The starting design is an antibody Fv modelled against an Ig-like domain-containing protein from Salmonidae. Its CDR-H3 loop lies alongside a target strand, backbone to backbone, while CDR-H2 rests on the neighbouring sheet and the light chain cups the loop leading into that strand.

Target sequence: MAESRDHDEFKLTPQNKVETYVDHEVTLPCHLSPEISAVAMTIRWFKKTQCIYLYKRGQVTEVRGYKGRLSLITQELERGNVSLKLERFRMSDRGVYICQVIHGKQLREVAVGLNGK

Starting design: VH: QVQLQESGPGLVKPSETLSLTCTVSGGSVSSAILSWIRQPPGKGLEWIGYIFFPVNTNYNPSLKSRVTISVDTAKNQFSLNLNSVTAADTAVYYCAREGLIPRSEGVYIITMDVWGQGTPVTVSS VL: DIVMTQSPLSLPVTPGEPASMSCRSSQSLLDSNGDNYLDWYLQKPGQSPQLLIYLASNRLSGVSDRFSGSGSGTNFTLKISRVEAEDVGVYYCMQDLRLPITFGPGTKVDIK

Predicted starting complex, target first:
Amino acid sequence: MAESRDHDEFKLTPQNKVETYVDHEVTLPCHLSPEISAVAMTIRWFKKTQCIYLYKRGQVTEVRGYKGRLSLITQELERGNVSLKLERFRMSDRGVYICQVIHGKQLREVAVGLNGK
Amino acid sequence: QVQLQESGPGLVKPSETLSLTCTVSGGSVSSAILSWIRQPPGKGLEWIGYIFFPVNTNYNPSLKSRVTISVDTAKNQFSLNLNSVTAADTAVYYCAREGLIPRSEGVYIITMDVWGQGTPVTVSS
Amino acid sequence: DIVMTQSPLSLPVTPGEPASMSCRSSQSLLDSNGDNYLDWYLQKPGQSPQLLIYLASNRLSGVSDRFSGSGSGTNFTLKISRVEAEDVGVYYCMQDLRLPITFGPGTKVDIK
């Protein structure tokens, strides 16, 4: 649960498009600003309206079809980096992804576009 | 508008499993936090648990060993199973949706803003 | 578990007059963002609960401005500036800062 300190306001950094090549690894960026720890937060990633990755309290749930290809950078959560790594990019992975961070009763989200070269 | 409707048997025998379903219309079970709450006759409200789609669940510790909440995206429904019921489980059972109230651009408040009508369940031999 | 208490448990009212009720929590409901995780619900006779106030003081859209919430930390108040017959029912406070989510025992508002 959230701590009782009054000053933990944050935003998600507005996001850009990223491009990559088939079979390469790509990072879908999502960062808290200022850099505060996201370890105790809930993080969901969506492609369109489908949740593809869930992190909560150190536990991860991946969606079938992406299994083994999605991960957070666990060490970076302490610094508010909740970016999603996608391994072995396929052209079917193209589209708009949503990074959603839940802390207490508040939910924040930003979009990231992913395209192939 | 989002609407929720509970369904299931009104009478369940002791030691059996209570199974209830909540049908969501005007919204998606995959986009919301979905809760079950109960109210024994003439008494207050007790939170049973909720689910964050797809499988992230949290249950009241007082019920955790007996309760399962699940989602059926094809039917746009979510369900409650409560095992090994006793007379103490007699109550009106409500489903509820935790919706998103905009606070600012890209920021929302999560709160239980939509409730079903409730379905009475009696546990009796 | 955070224990919620409410007073009075029974509140007879006269239409047209103000009414006030209290909710207390066994732990602070104030989070690091400065929000109090305290919601107020009204359950009218024969109906399901309906949300009135969220985060201690914010009226849900469509709720009469006769209702106001205030308080912080462990002590919260719901006021009705001018009671109407349709306000009859049981008022519950609820916290969702920590799991399990817990409700107060309710304040039953009824016409004298």

Binder residues carry H: for the heavy chain or L: for the light chain, and residues without a prefix belong to the target. Numbering is sequential along each chain.

H:Gly106, H:Tyr108 and H:Ile110 make the backbone hydrogen bonds, and H:Phe52 and H:Phe53 lie against the sheet. The target's Lys105 sits among L:Tyr37, L:Leu55, L:Asp39 and L:Asp96, forming salt bridges with the aspartates. All structures and binding changes here come from computation, with nothing measured.

## Round 1: The edge of CDR-L1

Problem: What do L:L30I and L:G34E do together?

Solution: The pair comes out behind in the prediction. L:Leu30 has no stable target contact and L:Gly34 only grazes Asp6, while the variant cannot be placed reliably. A glutamate near Asp6 may be repelled, or the loop may need glycine's flexibility, but neither substitution is tested alone. Both are dropped.

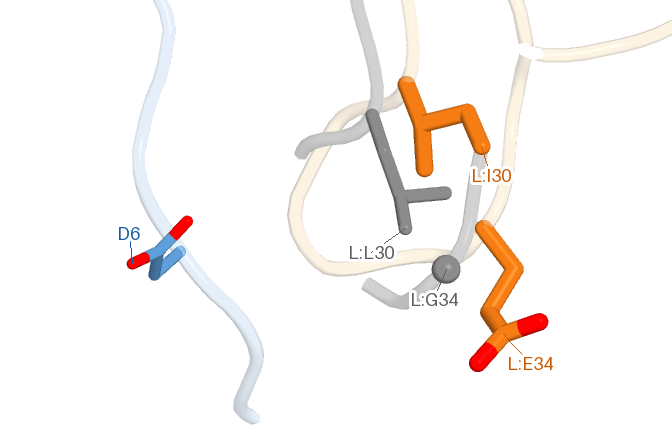
L:L30I and L:G34E are shown with Asp6, with old side chains in gray, new ones in orange and target residues in blue. Dashes in these pictures mark polar contacts in a single prediction; a bond that most other predictions lack is treated as absent in the text.

## Round 2: Three peripheral positions

Problem: How does the design respond to H:N58W, L:N33H and L:R98M?

Solution: Predicted affinity stays about the same. L:His33 turns the asparagine's glancing contacts into packing and hydrogen bonds to the backbone of His7 and Asp8. L:Ser32 gains a hydrogen bond to the Ser4 backbone, but H:Arg103 loses its bond to Gln106. H:Trp58 merely brushes Arg57, and L:Met98, like the arginine, has no lasting partner. Gains and losses may cancel, and the starting design stays.

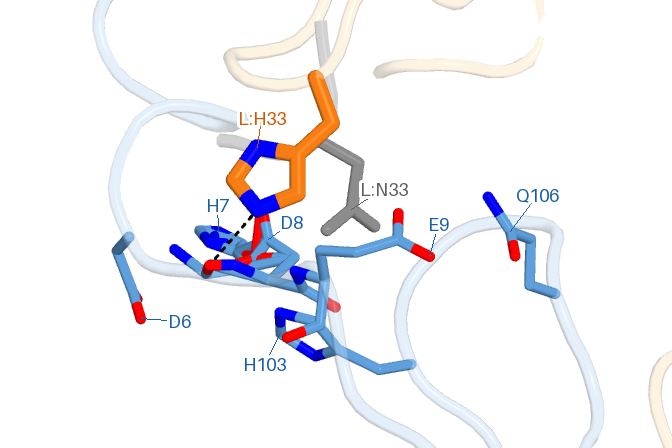
L:N33H appears with Asp6, His7, Asp8, Glu9, His103 and Gln106.

## Round 3: An aspartate beside Lys105

Problem: What happens with L:D39S alone?

Solution: Predicted affinity decreases. L:Asp39 forms a salt bridge with Lys105, and with serine there the binder finds no dependable pose. A short, neutral side chain probably leaves the lysine's charge less well compensated in this design, so the aspartate stays.

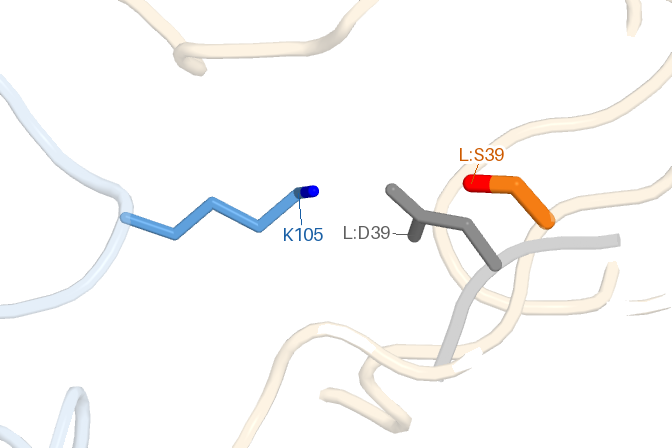
L:D39S is shown beside Lys105.

## Round 4: An arginine in CDR-L3

Problem: How does L:R98T fare?

Solution: It comes out ahead in the prediction. Neither arginine nor threonine holds a steady contact with the target, so the contacts do not explain the gain. L:R98T is carried forward in the best design so far.

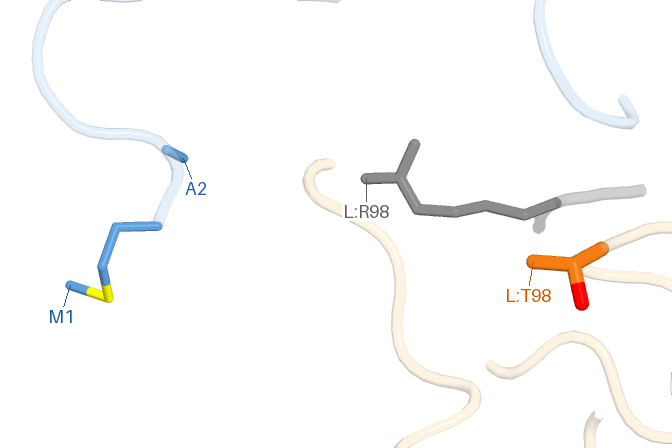
L:R98T is drawn with the target's Met1 and Ala2.

## Round 5: Serine in CDR-H3

Problem: What is the effect of H:I109S?

Solution: The modelled interface deteriorates sharply. H:Ile109 lies against Lys105 and Gln106, between residues that pair with the target's backbone, and the serine variant has no reliable placement. Isoleucine branches at its beta carbon, which favors an extended backbone, so serine may give up both packing and strand shape. It is not kept.

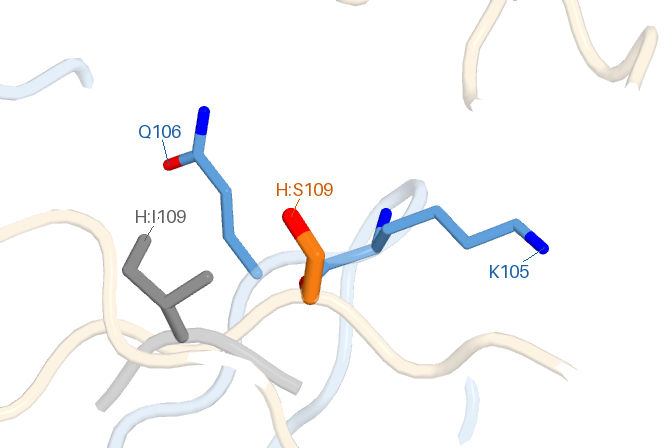
H:I109S appears next to Lys105 and Gln106.

## Round 6: A tyrosine hydroxyl

Problem: What does L:Y37F change?

Solution: The prediction is essentially level. Phenylalanine loses the tyrosine's hydrogen bond to the Lys105 backbone but still rests against that residue, suggesting that the ring matters more than the hydroxyl. The best design so far keeps its tyrosine.

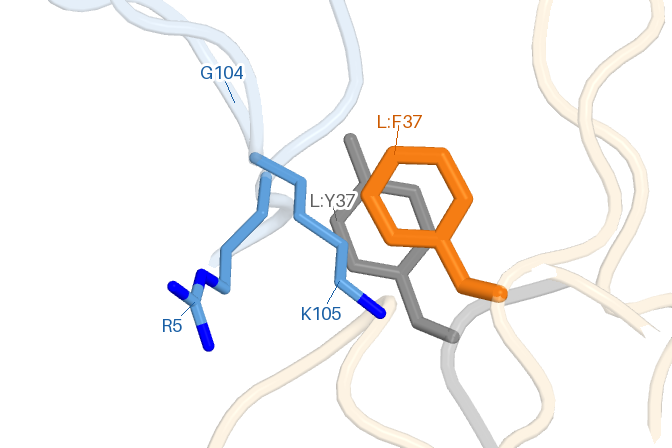
L:Y37F is shown with Arg5, Gly104 and Lys105.

## Round 7: Two acids and a serine

Problem: Where do H:F52E, H:I110D and L:N33S take the design?

Solution: It lands far behind in the prediction. Beforehand, H:Phe52 covers Thr42, Arg44 and Ile102, H:Ile110 nestles against Ile102, Lys105 and Leu107, and L:Asn33 hardly reaches the target. Afterwards no trustworthy pose emerges. Burying carboxylates against a largely hydrophobic patch is the likely cost, though it cannot be assigned to one substitution. All three are discarded.

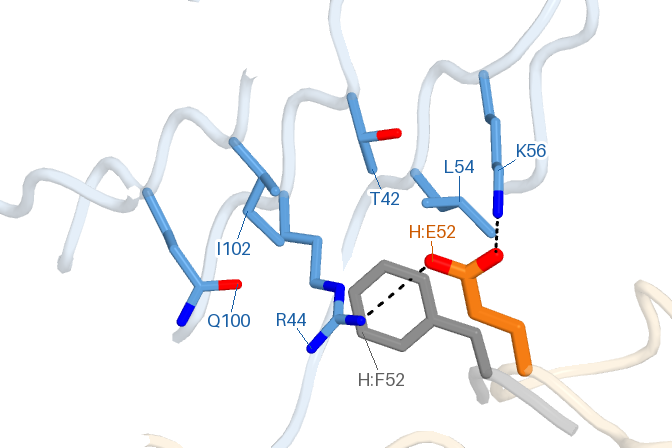
H:F52E is drawn among Thr42, Arg44, Leu54, Lys56, Gln100 and Ile102.

## Round 8: Trimming three side chains

Problem: What comes of combining H:I33A, H:R103K and L:Y37F?

Solution: Predicted affinity increases greatly, and all three join the best design so far. The contacts offer little explanation. H:Ala33, like the isoleucine, has no steady target partner, and H:Lys103 skims Gln106 as the arginine does. L:Phe37 gives up the hydrogen bond and lies against Gly104 and Lys105.

Some contacts even disappear: H:Pro54 with Thr61, H:Ile109 with Lys105, and the L:Asp39 salt bridge. Since L:Y37F alone is neutral, the gain presumably involves one or both heavy-chain substitutions, perhaps by letting the loops settle differently.

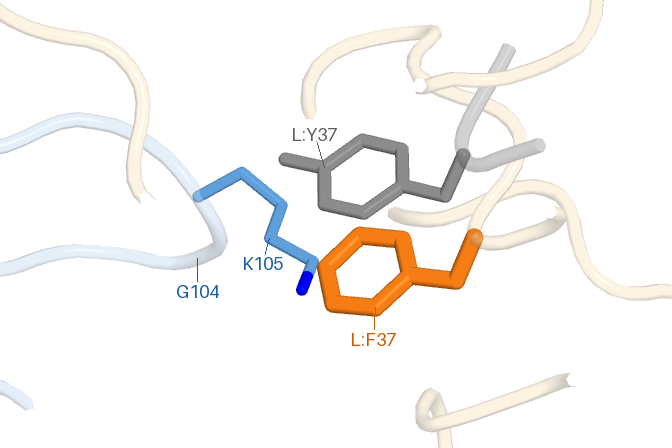
L:Y37F appears beside Gly104 and Lys105.

## Round 9: Polar residues in CDR-L1

Problem: How do L:S32L and L:D35T perform?

Solution: The modelled interface deteriorates. L:Ser32 hydrogen-bonds to Asp8, whereas leucine only brushes His7. L:Thr35 loses the aspartate's faint contact with Lys105 and Gln106. New packing between L:Asn33 and His7 apparently fails to make up for the lost polar contacts, and the pair is set aside.

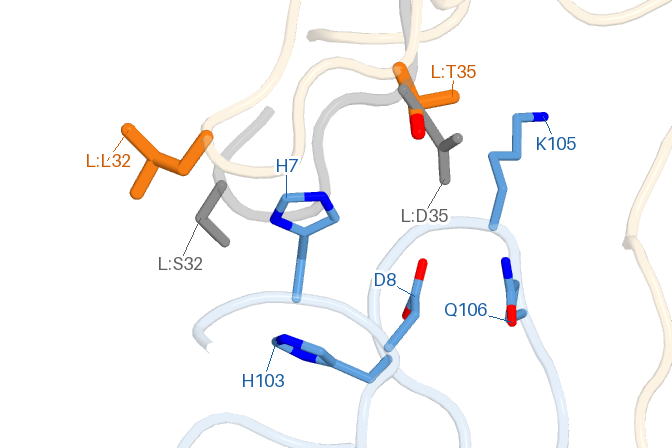
L:S32L and L:D35T are shown with His7, Asp8, His103, Lys105 and Gln106.

## Round 10: Changes across three loops

Problem: What follows from H:Y50M, H:I109V and L:D96R?

Solution: Predicted affinity decreases steeply. In the best design so far, H:Tyr50 grazes Lys56, H:Ile109 leans on Gln106 and L:Asp96 forms a salt bridge with Lys105. The variant cannot be positioned with confidence and is dropped. Placing a positive arginine opposite the lysine is the likeliest cause, although the other substitutions may contribute.

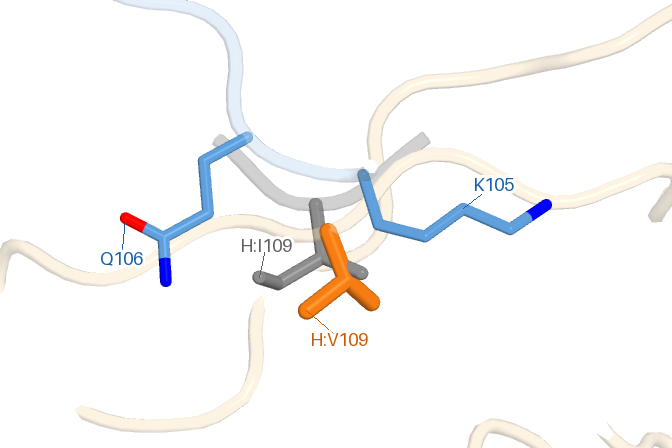
H:I109V is shown with Lys105 and Gln106, with the variant laid onto the earlier design's pose.

## Round 11: Threonine and glutamate

Problem: What do H:S30T and H:I110E bring?

Solution: This pair comes out far behind in the prediction and is not kept. H:Ser30 only skims Arg44, Phe46 and Thr49, while H:Ile110 fits against Ile102, Lys105 and Leu107 and bonds to the Lys105 backbone. No convincing pose remains after the change. Together with round 7, this suggests that an acid does not suit H:Ile110's hydrophobic surroundings, though neither round isolates it.

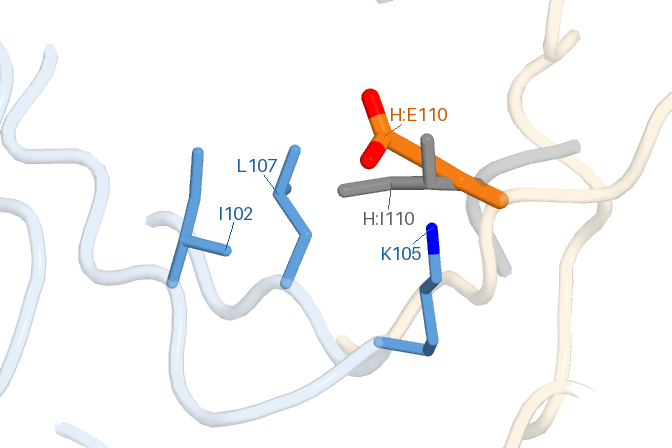
H:I110E is drawn with Ile102, Lys105 and Leu107.

## Round 12: A valine in CDR-H2

Problem: How does H:V55S affect the design?

Solution: Predicted affinity holds roughly steady. Valine sits against Thr61, which the smaller serine scarcely reaches. Neighbouring H:Pro54 takes up packing on Thr61, possibly compensating, while H:Tyr108 loses its packing against Glu109. The best design so far is unchanged.

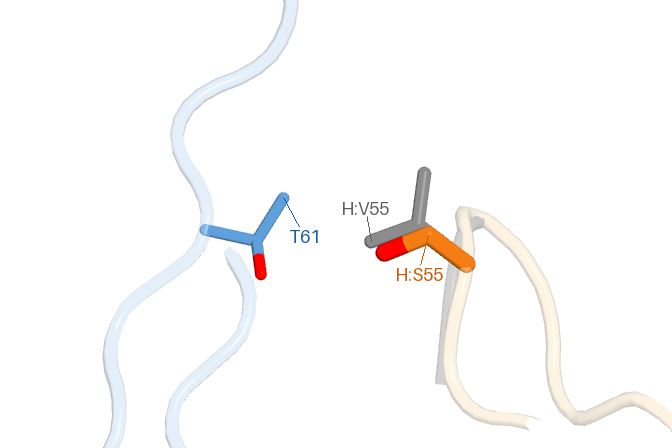
H:V55S appears next to Thr61.

## Round 13: Tyrosine and leucine

Problem: What results from H:F53Y with H:E98L?

Solution: The modelled interface deteriorates severely. H:Tyr53 still touches Cys51, but the hydrogen bond from this position's backbone to Arg44 is gone. H:Leu98 loses the glutamate's slight contact with Lys105. Packing also lapses between H:Phe52 and Thr42 and between L:Phe37 and Gly104. Removing an acid near a basic surface may be costly, or the added hydroxyl may shift CDR-H2. Neither substitution is retained.

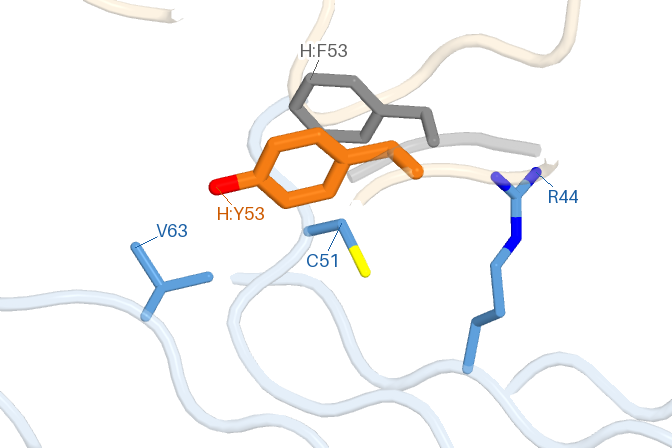
H:F53Y is shown with Arg44, Cys51 and Val63.

## Round 14: Branched side chains and a larger ring

Problem: How do H:I109T, L:D35V and L:F37W work together?

Solution: They finish about even in the prediction and are not adopted. Tryptophan covers Gly104 and Lys105 as phenylalanine does, and L:Val35 loses only marginal contacts. H:Thr109 gives up packing on Gln106 and just grazes Lys105. Threonine is beta-branched, unlike the serine of round 5, which hints that shape matters more here than hydrophobicity.

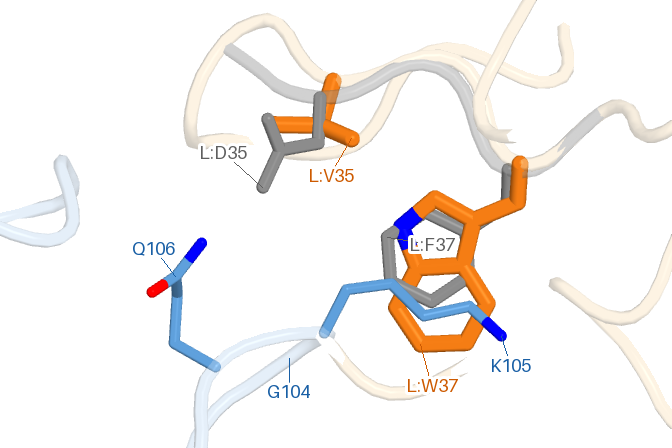
L:F37W and L:D35V appear with Gly104, Lys105 and Gln106.

## Round 15: CDR-H2 and CDR-L3 together

Problem: What happens when H:V55S is paired with L:L99E?

Solution: The modelled interface improves, and both substitutions are kept. L:Leu99 barely reaches Arg57, but glutamate forms a salt bridge with it. H:Ser55 again loosens the contact with Thr61. Because H:V55S alone is neutral, the new charge pair is the likely source of the gain.

The heavy chain also resettles. H:Ser30 meets Gln50 and pairs with the Cys51 backbone, and H:Tyr50 hydrogen-bonds to Lys56. Meanwhile H:Phe52 leaves Thr42 and Ile102, and H:Phe53 leaves Cys51.

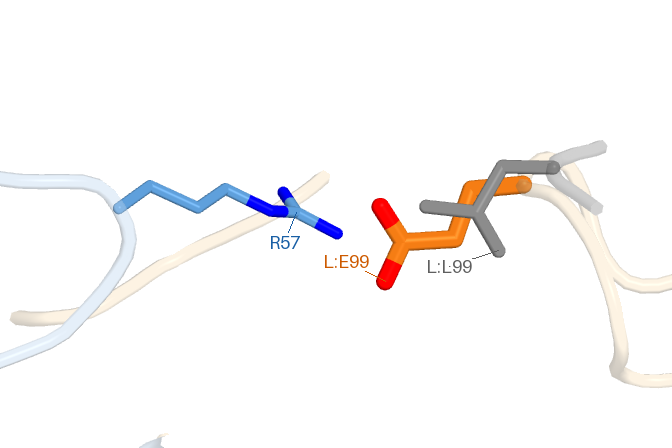
L:L99E is shown beside Arg57.

## What the target wants

The best design overall comes from round 15 and carries H:I33A, H:V55S, H:R103K, L:Y37F, L:R98T and L:L99E. It is far ahead of the start in the prediction, with a confidently modelled interface.

Final design: VH: QVQLQESGPGLVKPSETLSLTCTVSGGSVSSAALSWIRQPPGKGLEWIGYIFFPSNTNYNPSLKSRVTISVDTAKNQFSLNLNSVTAADTAVYYCAREGLIPKSEGVYIITMDVWGQGTPVTVSS VL: DIVMTQSPLSLPVTPGEPASMSCRSSQSLLDSNGDNFLDWYLQKPGQSPQLLIYLASNRLSGVSDRFSGSGSGTNFTLKISRVEAEDVGVYYCMQDLTEPITFGPGTKVDIK

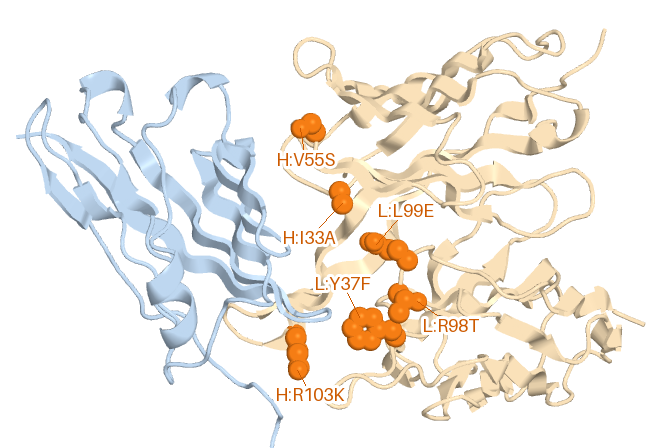
The whole final complex is shown with the target in pale blue, the binder in pale orange and side chains that differ from the start as orange spheres.

The predictions favor a CDR-H3 that extends the target's sheet, with H:Tyr108 and H:Ile110 bonding to the backbone of Leu107 and Lys105. H:Ile110 supplies a hydrophobic side chain for Ile102 and Leu107, and the position before it seems to suit a beta-branched residue. In CDR-H2, the aromatic H:Phe52 covers Arg44, Phe46, Cys51 and Leu54, while H:Phe53 meets Gln50 and Val63.

Around this core, the predictions favor acids facing the target's basic residues: L:Asp96 with Lys105, H:Glu98 with Arg44 and L:Glu99 with Arg57. An aromatic ring like that of L:Phe37 suits Gly104 and Lys105 and needs no hydroxyl. L:Asp39 is worth keeping, although its salt bridge does not persist.

The changes to avoid, several of them tested only in combination, are acids in place of H:Phe52 or H:Ile110, serine in place of H:Ile109, and loss or reversal of the negative charge at L:Asp39, L:Asp96 or H:Glu98. Extra contacts at the rim do not guarantee higher predicted affinity, while a position with no steady target contact, such as L:Thr98, can still raise it.